# Mutations in a minibinder against a DUF4329 protein

The target was a DUF4329 domain-containing protein from Lachnospiraceae.

Target sequence: MIFFDPRSRSDEDYQKDVENGKYDAFRRSDVGGVYTYQTTSDGATLIKDVEPADNDKGHQQTDFLVENGYITSIHSHND

Starting binder sequence: SEEEYLKAVARVLRIAVEIILEEGDDSLLRKFLSNSKTRAFAKRIVKNSKKYSKRMQRYLKIVDKFLQ

Backbone model:
Amino acid sequence: MIFFDPRSRSDEDYQKDVENGKYDAFRRSDVGGVYTYQTTSDGATLIKDVEPADNDKGHQQTDFLVENGYITSIHSHND
Amino acid sequence: SEEEYLKAVARVLRIAVEIILEEGDDSLLRKFLSNSKTRAFAKRIVKNSKKYSKRMQRYLKIVDKFLQ
Repeated sequence: MIFFDPRSRSDEDYQKDVENGKYDAFRRSDVGGVYTYQTTSDGATLIKDVEPADNDKGHQQTDFLVENGYITSIHSHND
Repeated sequence: SEEEYLKAVARVLRIAVEIILEEGDDSLLRKFLSNSKTRAFAKRIVKNSKKYSKRMQRYLKIVDKFLQ
């Protein structure tokens, strides 16, 4: 089974998603990761953050939902 | 756990500061710090900034300005 690594996705494909309104923006981070963020219709912020795993054996994707300034959901997946 | 939540707050703070530095947009950080529980976590992180990387310490100085 092959997992998609969001870090390998091209900038052009991310930019198409931003232009189509799927995300508000994407950014490559200084640690070799990538994140997207978007504002939901009720004003929450959904952040999808991909970083190298702590032992550099893949990546960790963590989804944060921020509602009224508070992180209400944290969902992580390591590959 | 509270330690895992503190780490999550620190990650969101880093992202919010990076958005300021790249876009000039402080709205995520302002919204995040408007919550009193989140502010308390952020103050703890700033107070313990020495345990973070030098880059993160620089970002936490920016966060501290919003906590004043």

All structures were modeled, and their effects on binding were computed rather than measured.

1. Y5W and F32V, made together in the starting template, gave a large predicted loss. Binder Y5 had rested against target Y70, I71 and I74 and hydrogen-bonded to the I71 backbone, while binder F32 covered target V66 and I71. The mutant could not be placed reliably, perhaps because both side chains on this hydrophobic patch had changed size.

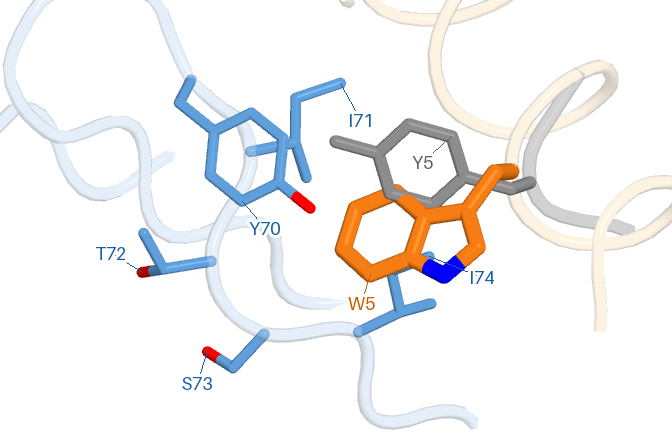
Y5W beside target Y70, I71 and I74, with the old side chain gray, the new one orange and target residues blue. Here and below, any dashes link polar atoms that lie close in one sampled model; a bond that most other predictions lack is treated as absent in the text.

2. With A8R, V12L, K37R and Y59I, computed binding went down sharply. The binder's small A8 and V12 had fitted against target F64 and neighboring isoleucines, K37 had met target Y70, and binder Y59 had no regular partner. No dependable binding mode emerged; crowding at positions 8 and 12 was one plausible cause.

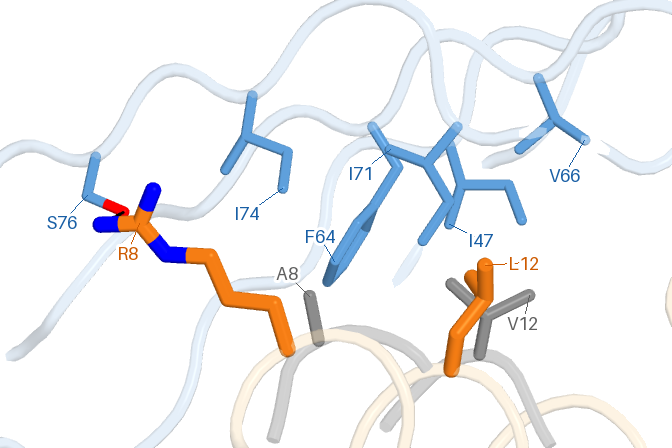
A8R and V12L among target I47, F64, I71 and I74.

3. E22Y was predicted to be beneficial, and the mutant became the template. The tyrosine in helix 1 lay against target R27, as the glutamate had, while binder E23 stopped packing there. An aromatic ring may have offered the arginine's flat, charged group a better surface.

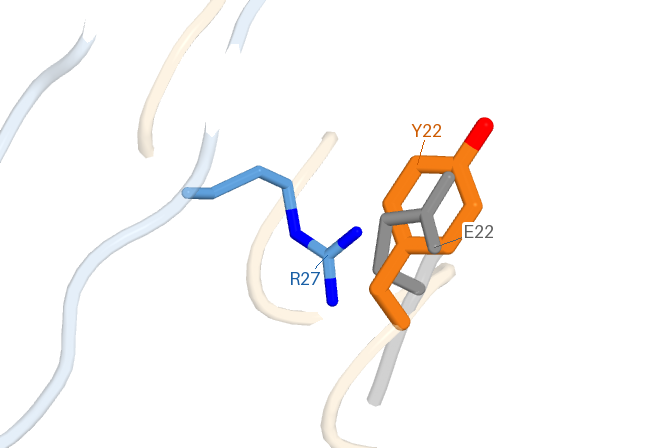
E22Y next to target R27.

4. D25N left computed binding essentially unchanged and was not kept. Neither side chain at this loop position engaged the target consistently. Binder E23 lost its salt bridge to target R27, which suggested that this pair contributed little.

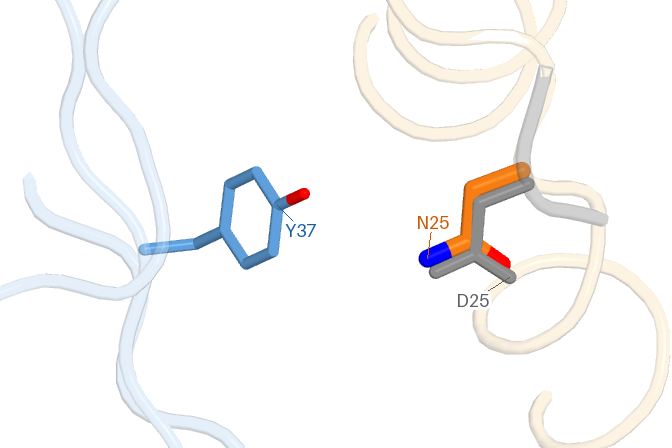
D25N with target Y37.

5. A large predicted loss followed R11Q, Y22V, E23L and F32Q. Binder R11 had formed salt bridges with target D49 and E51, binder Y22 and E23 had engaged target R27, and binder F32 had supplied hydrophobic packing. With all these altered and no reliable complex to inspect, no single mutation could be blamed.

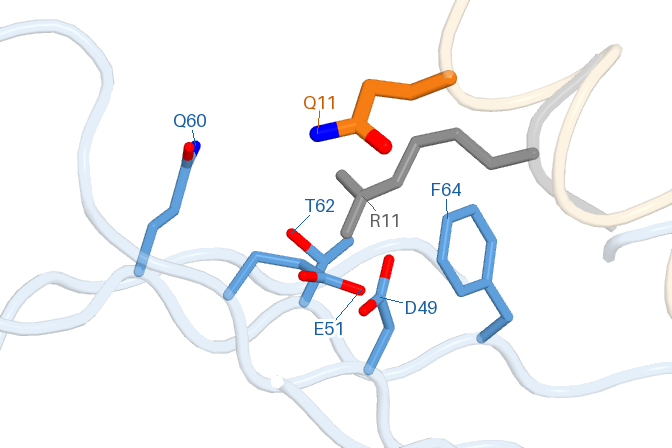
R11Q near target D49, E51, T62 and F64.

6. Computed binding went up with S27K and T38S, and both entered the template. Binder S38 in helix 3 kept the threonine's hydrogen bond to the backbone of target G69, and binder position 27 still had no stable contact. Binder F32 shifted from target V66 to G69, and salt bridges to target E51 and R27 lapsed. These contacts did not readily explain the gain.

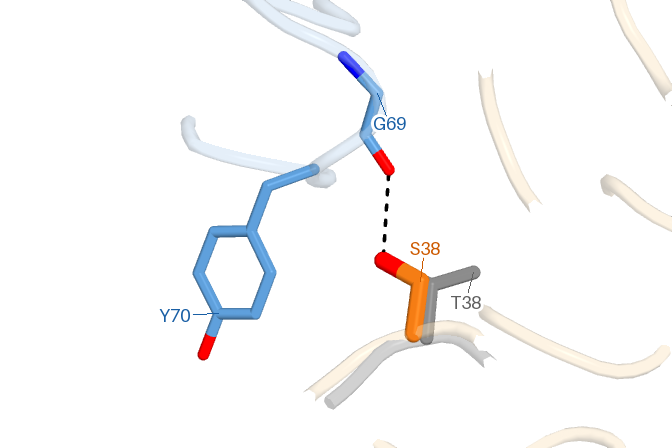
T38S beside target G69 and Y70.

7. F32D alone was predicted to be strongly deleterious. The phenylalanine in helix 2 had lain on target G69 and I71, whereas aspartate only grazed V66 and G69; binder Y5 also lost target I74. New polar contacts to target E51 and D30 did not compensate. A short, charged side chain probably could neither cover this nonpolar surface nor easily shed its water there.

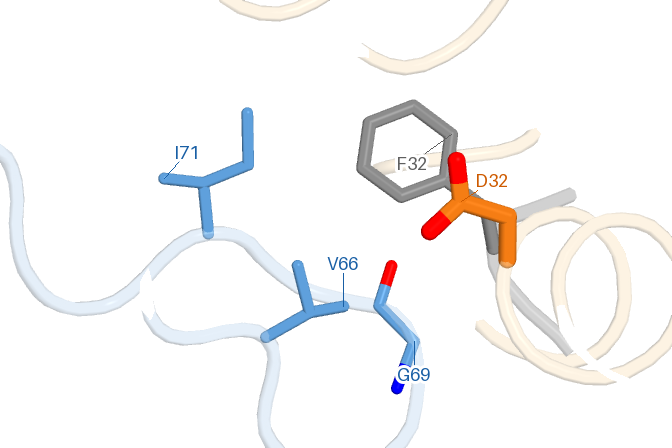
F32D with target V66, G69 and I71.

8. Combining Y5R, E23P, F32E and K37E sent computed binding far down. Charges replaced both aromatic rings that had met target I71, and the lysine against target Y70 became acidic. Binder E23 had made little contact, but proline could have distorted helix 1. The mutant's placement was too uncertain to test these explanations.

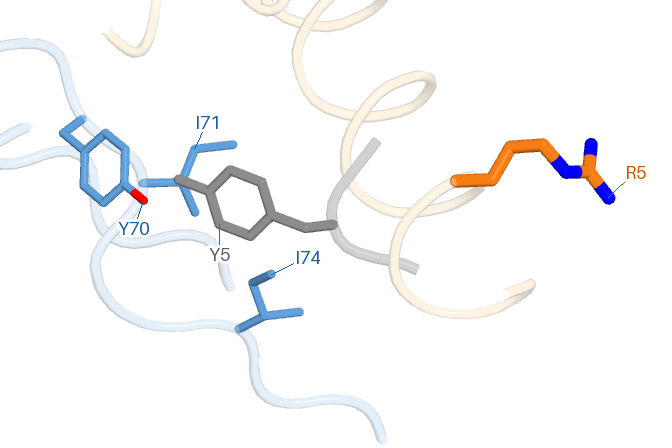
Y5R near target Y70, I71 and I74, with the mutant superimposed on the template's pose.

9. The pair V17A and R55K was predicted to be neutral, so the template stood. Binder position 17 had no lasting contact in either form. In helix 4, K55 stayed against target D30 but exchanged the arginine's salt bridge for a backbone hydrogen bond. Binder R11 regained target E51, while binder E18 approached the like-charged D30, changes that may have offset each other.

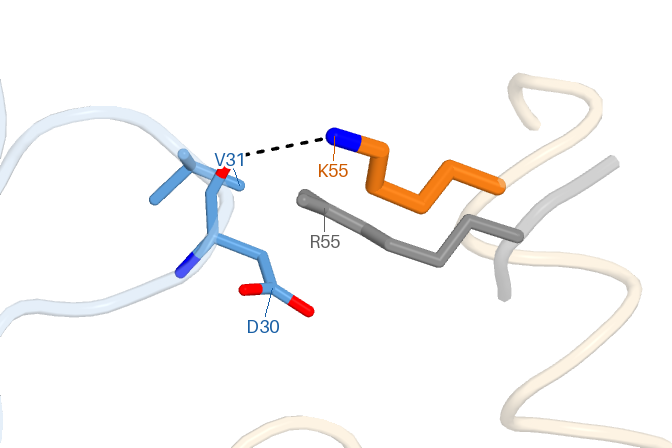
R55K beside target D30 and V31.

10. I19Q, E23N, F32S and S38D produced a large predicted loss. Binder position 19 traded packing on target Y37 for a hydrogen bond to target Y35, and position 23 remained peripheral. Binder S32 and D38 merely brushed target G69, and binder N35 lost its hold on target N68 and G69. Loosening around this target loop probably outweighed the new bond.

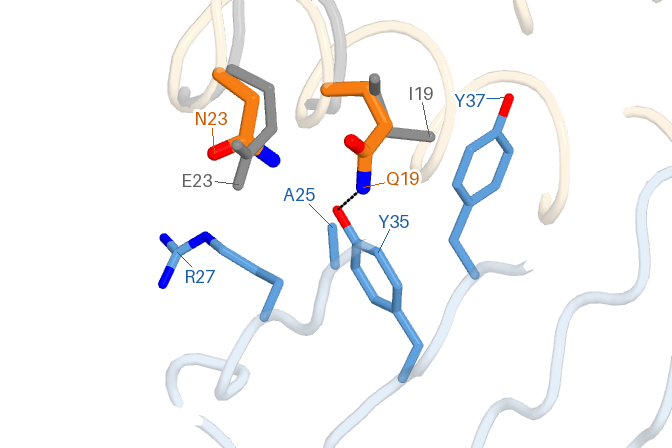
I19Q and E23N with target A25, R27, Y35 and Y37.

11. Computed binding went down with A8S, R11K, Y22E and K27D. Binder S8 preserved the packing on target F64 and I74, and binder D27 found no steady partner. Binder K11 hydrogen-bonded to target Q60 but gave up the arginine's links to D49 and T62, while binder E22 scarcely reached target R27. Positions 11 and 22 were thus the likelier causes.

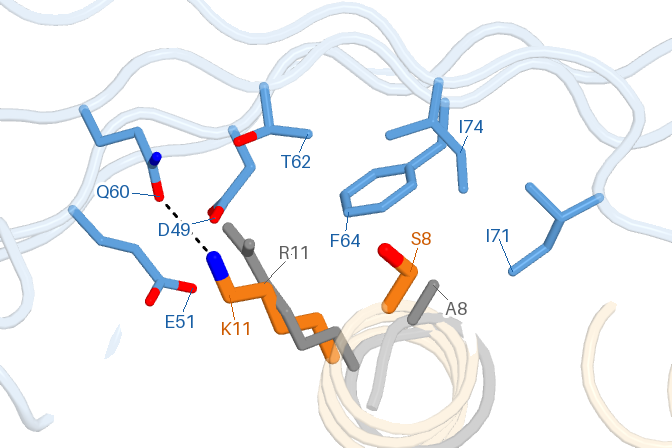
R11K and A8S near target D49, Q60, T62, F64 and I74.

12. A16L, V17A, F41L and R55K brought a predicted gain and were all carried forward. Binder L16 lightly touched target I47, binder A17 and L41 had no consistent target contact, and K55 met target D30 and V31. Binder R11 recovered target E51, and binder E18 moved its hydrogen bond from target Y35 to S29. Since V17A and R55K together had been neutral, one or both leucines probably mattered, perhaps by adjusting how the helices packed.

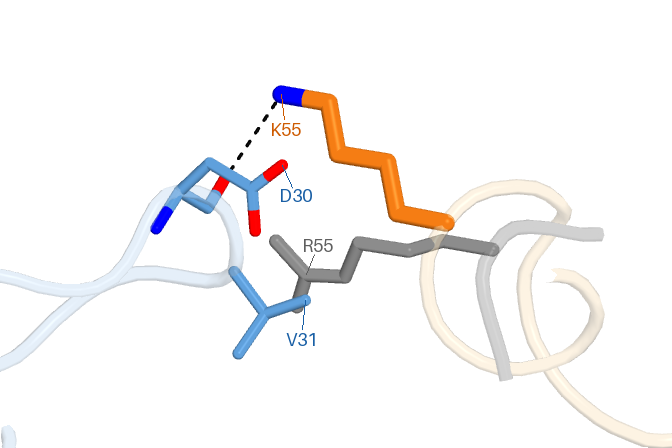
R55K with target D30 and V31.

13. The mutant bearing V12T, E18Q, Y22E and K31H showed a steep drop in computed binding. Binder V12 had sat against target F64 and I71, binder E18 and Y22 had both engaged target R27, and binder K31 had been marginal. No trustworthy pose was found, but polarity at position 12 and poorer partners for R27 were possible causes.

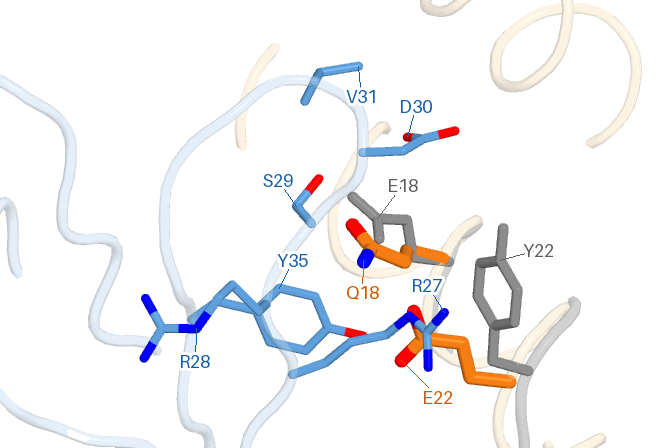
E18Q and Y22E near target R27, S29, D30 and Y35, with the mutant superimposed on the template's pose.

14. Together, R11K, Y22E, S38T and K55R were predicted to be highly deleterious. Binder K11 retained target F64 but lost D49, E51 and T62, suggesting that lysine could not reproduce arginine's broad hydrogen-bonding network. The other mutations restored starting residues: binder E22 formed a salt bridge with target R27, and binder T38 and R55 kept their bonds to the target backbone. These reversions could also have undone earlier gains.

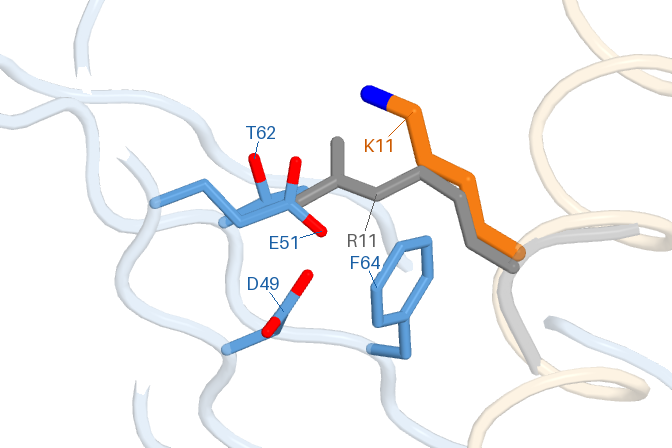
R11K among target D49, E51, T62 and F64.

15. E18I, E23D, F32L and N35M lowered computed binding greatly. Binder I18 still met target Y35 but lacked the glutamate's polar links to R27 and S29, and binder D23 left target Y37 to pair with R27. Binder M35 preserved the asparagine's packing, whereas L32 lost target V66 and I71. Leucine may have been too small, although its effect was not isolated.

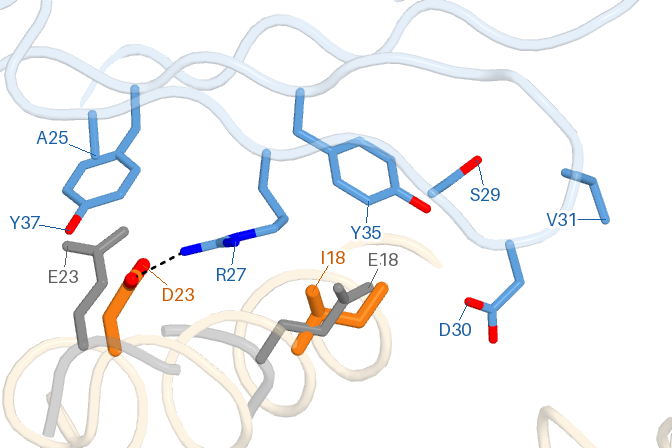
E18I and E23D with target R27, S29, Y35 and Y37.

16. S38V by itself caused a large predicted loss. Valine lost the hydrogen bond to the backbone of target G69 and hardly touched that residue, while contacts from helix 1 to target Y70, I74 and R27 were also disturbed. Threonine, similar in shape to valine, had made the bond, so the missing hydroxyl was the likely cause.

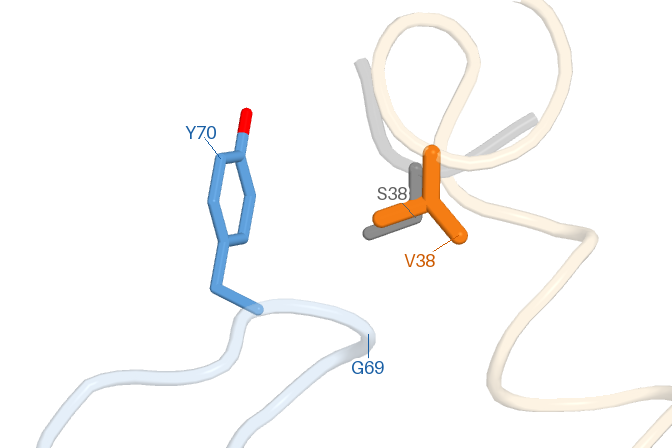
S38V beside target G69 and Y70.

The best design was mutant 12, which carried A16L, V17A, E22Y, S27K, T38S, F41L and R55K and showed a large predicted gain over the start.

Final binder sequence: SEEEYLKAVARVLRILAEIILYEGDDKLLRKFLSNSKSRALAKRIVKNSKKYSKKMQRYLKIVDKFLQ

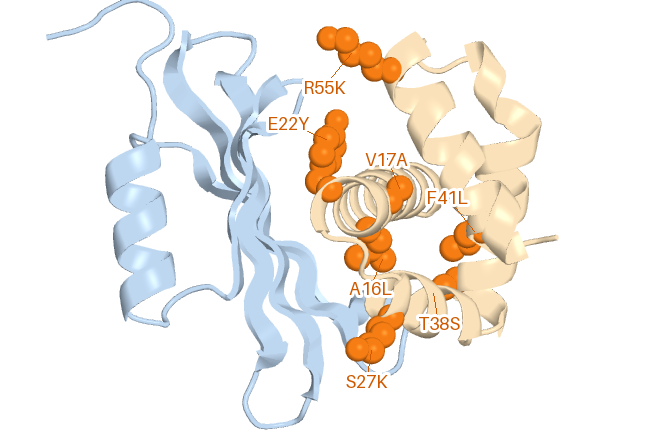
The final complex, with the target pale blue, the binder pale orange and side chains that differ from the start as orange spheres.

The predictions favored a binder that covered the target's hydrophobic strands around F64, V66, Y70, I71 and I74, using aromatic Y5 and F32 and compact A8 and V12. Binder I15, I19 and L28 extended this nonpolar face across target Y35, Y37, T45 and I47. Around it, the preferred design had arginine at 11 for target D49, E51 and T62, glutamate at 18 and tyrosine at 22 for target R27, and a small hydroxyl side chain at 38 for the target's G69 backbone. Either lysine or arginine at 55 could meet target D30.

Single mutations gave the firmest guidance: the predictions favored tyrosine over glutamate at 22, and strongly disfavored aspartate at 32 and valine at 38. Combined mutants argued, less directly, against replacing binder Y5 or R11 and against adding bulk at 8 and 12.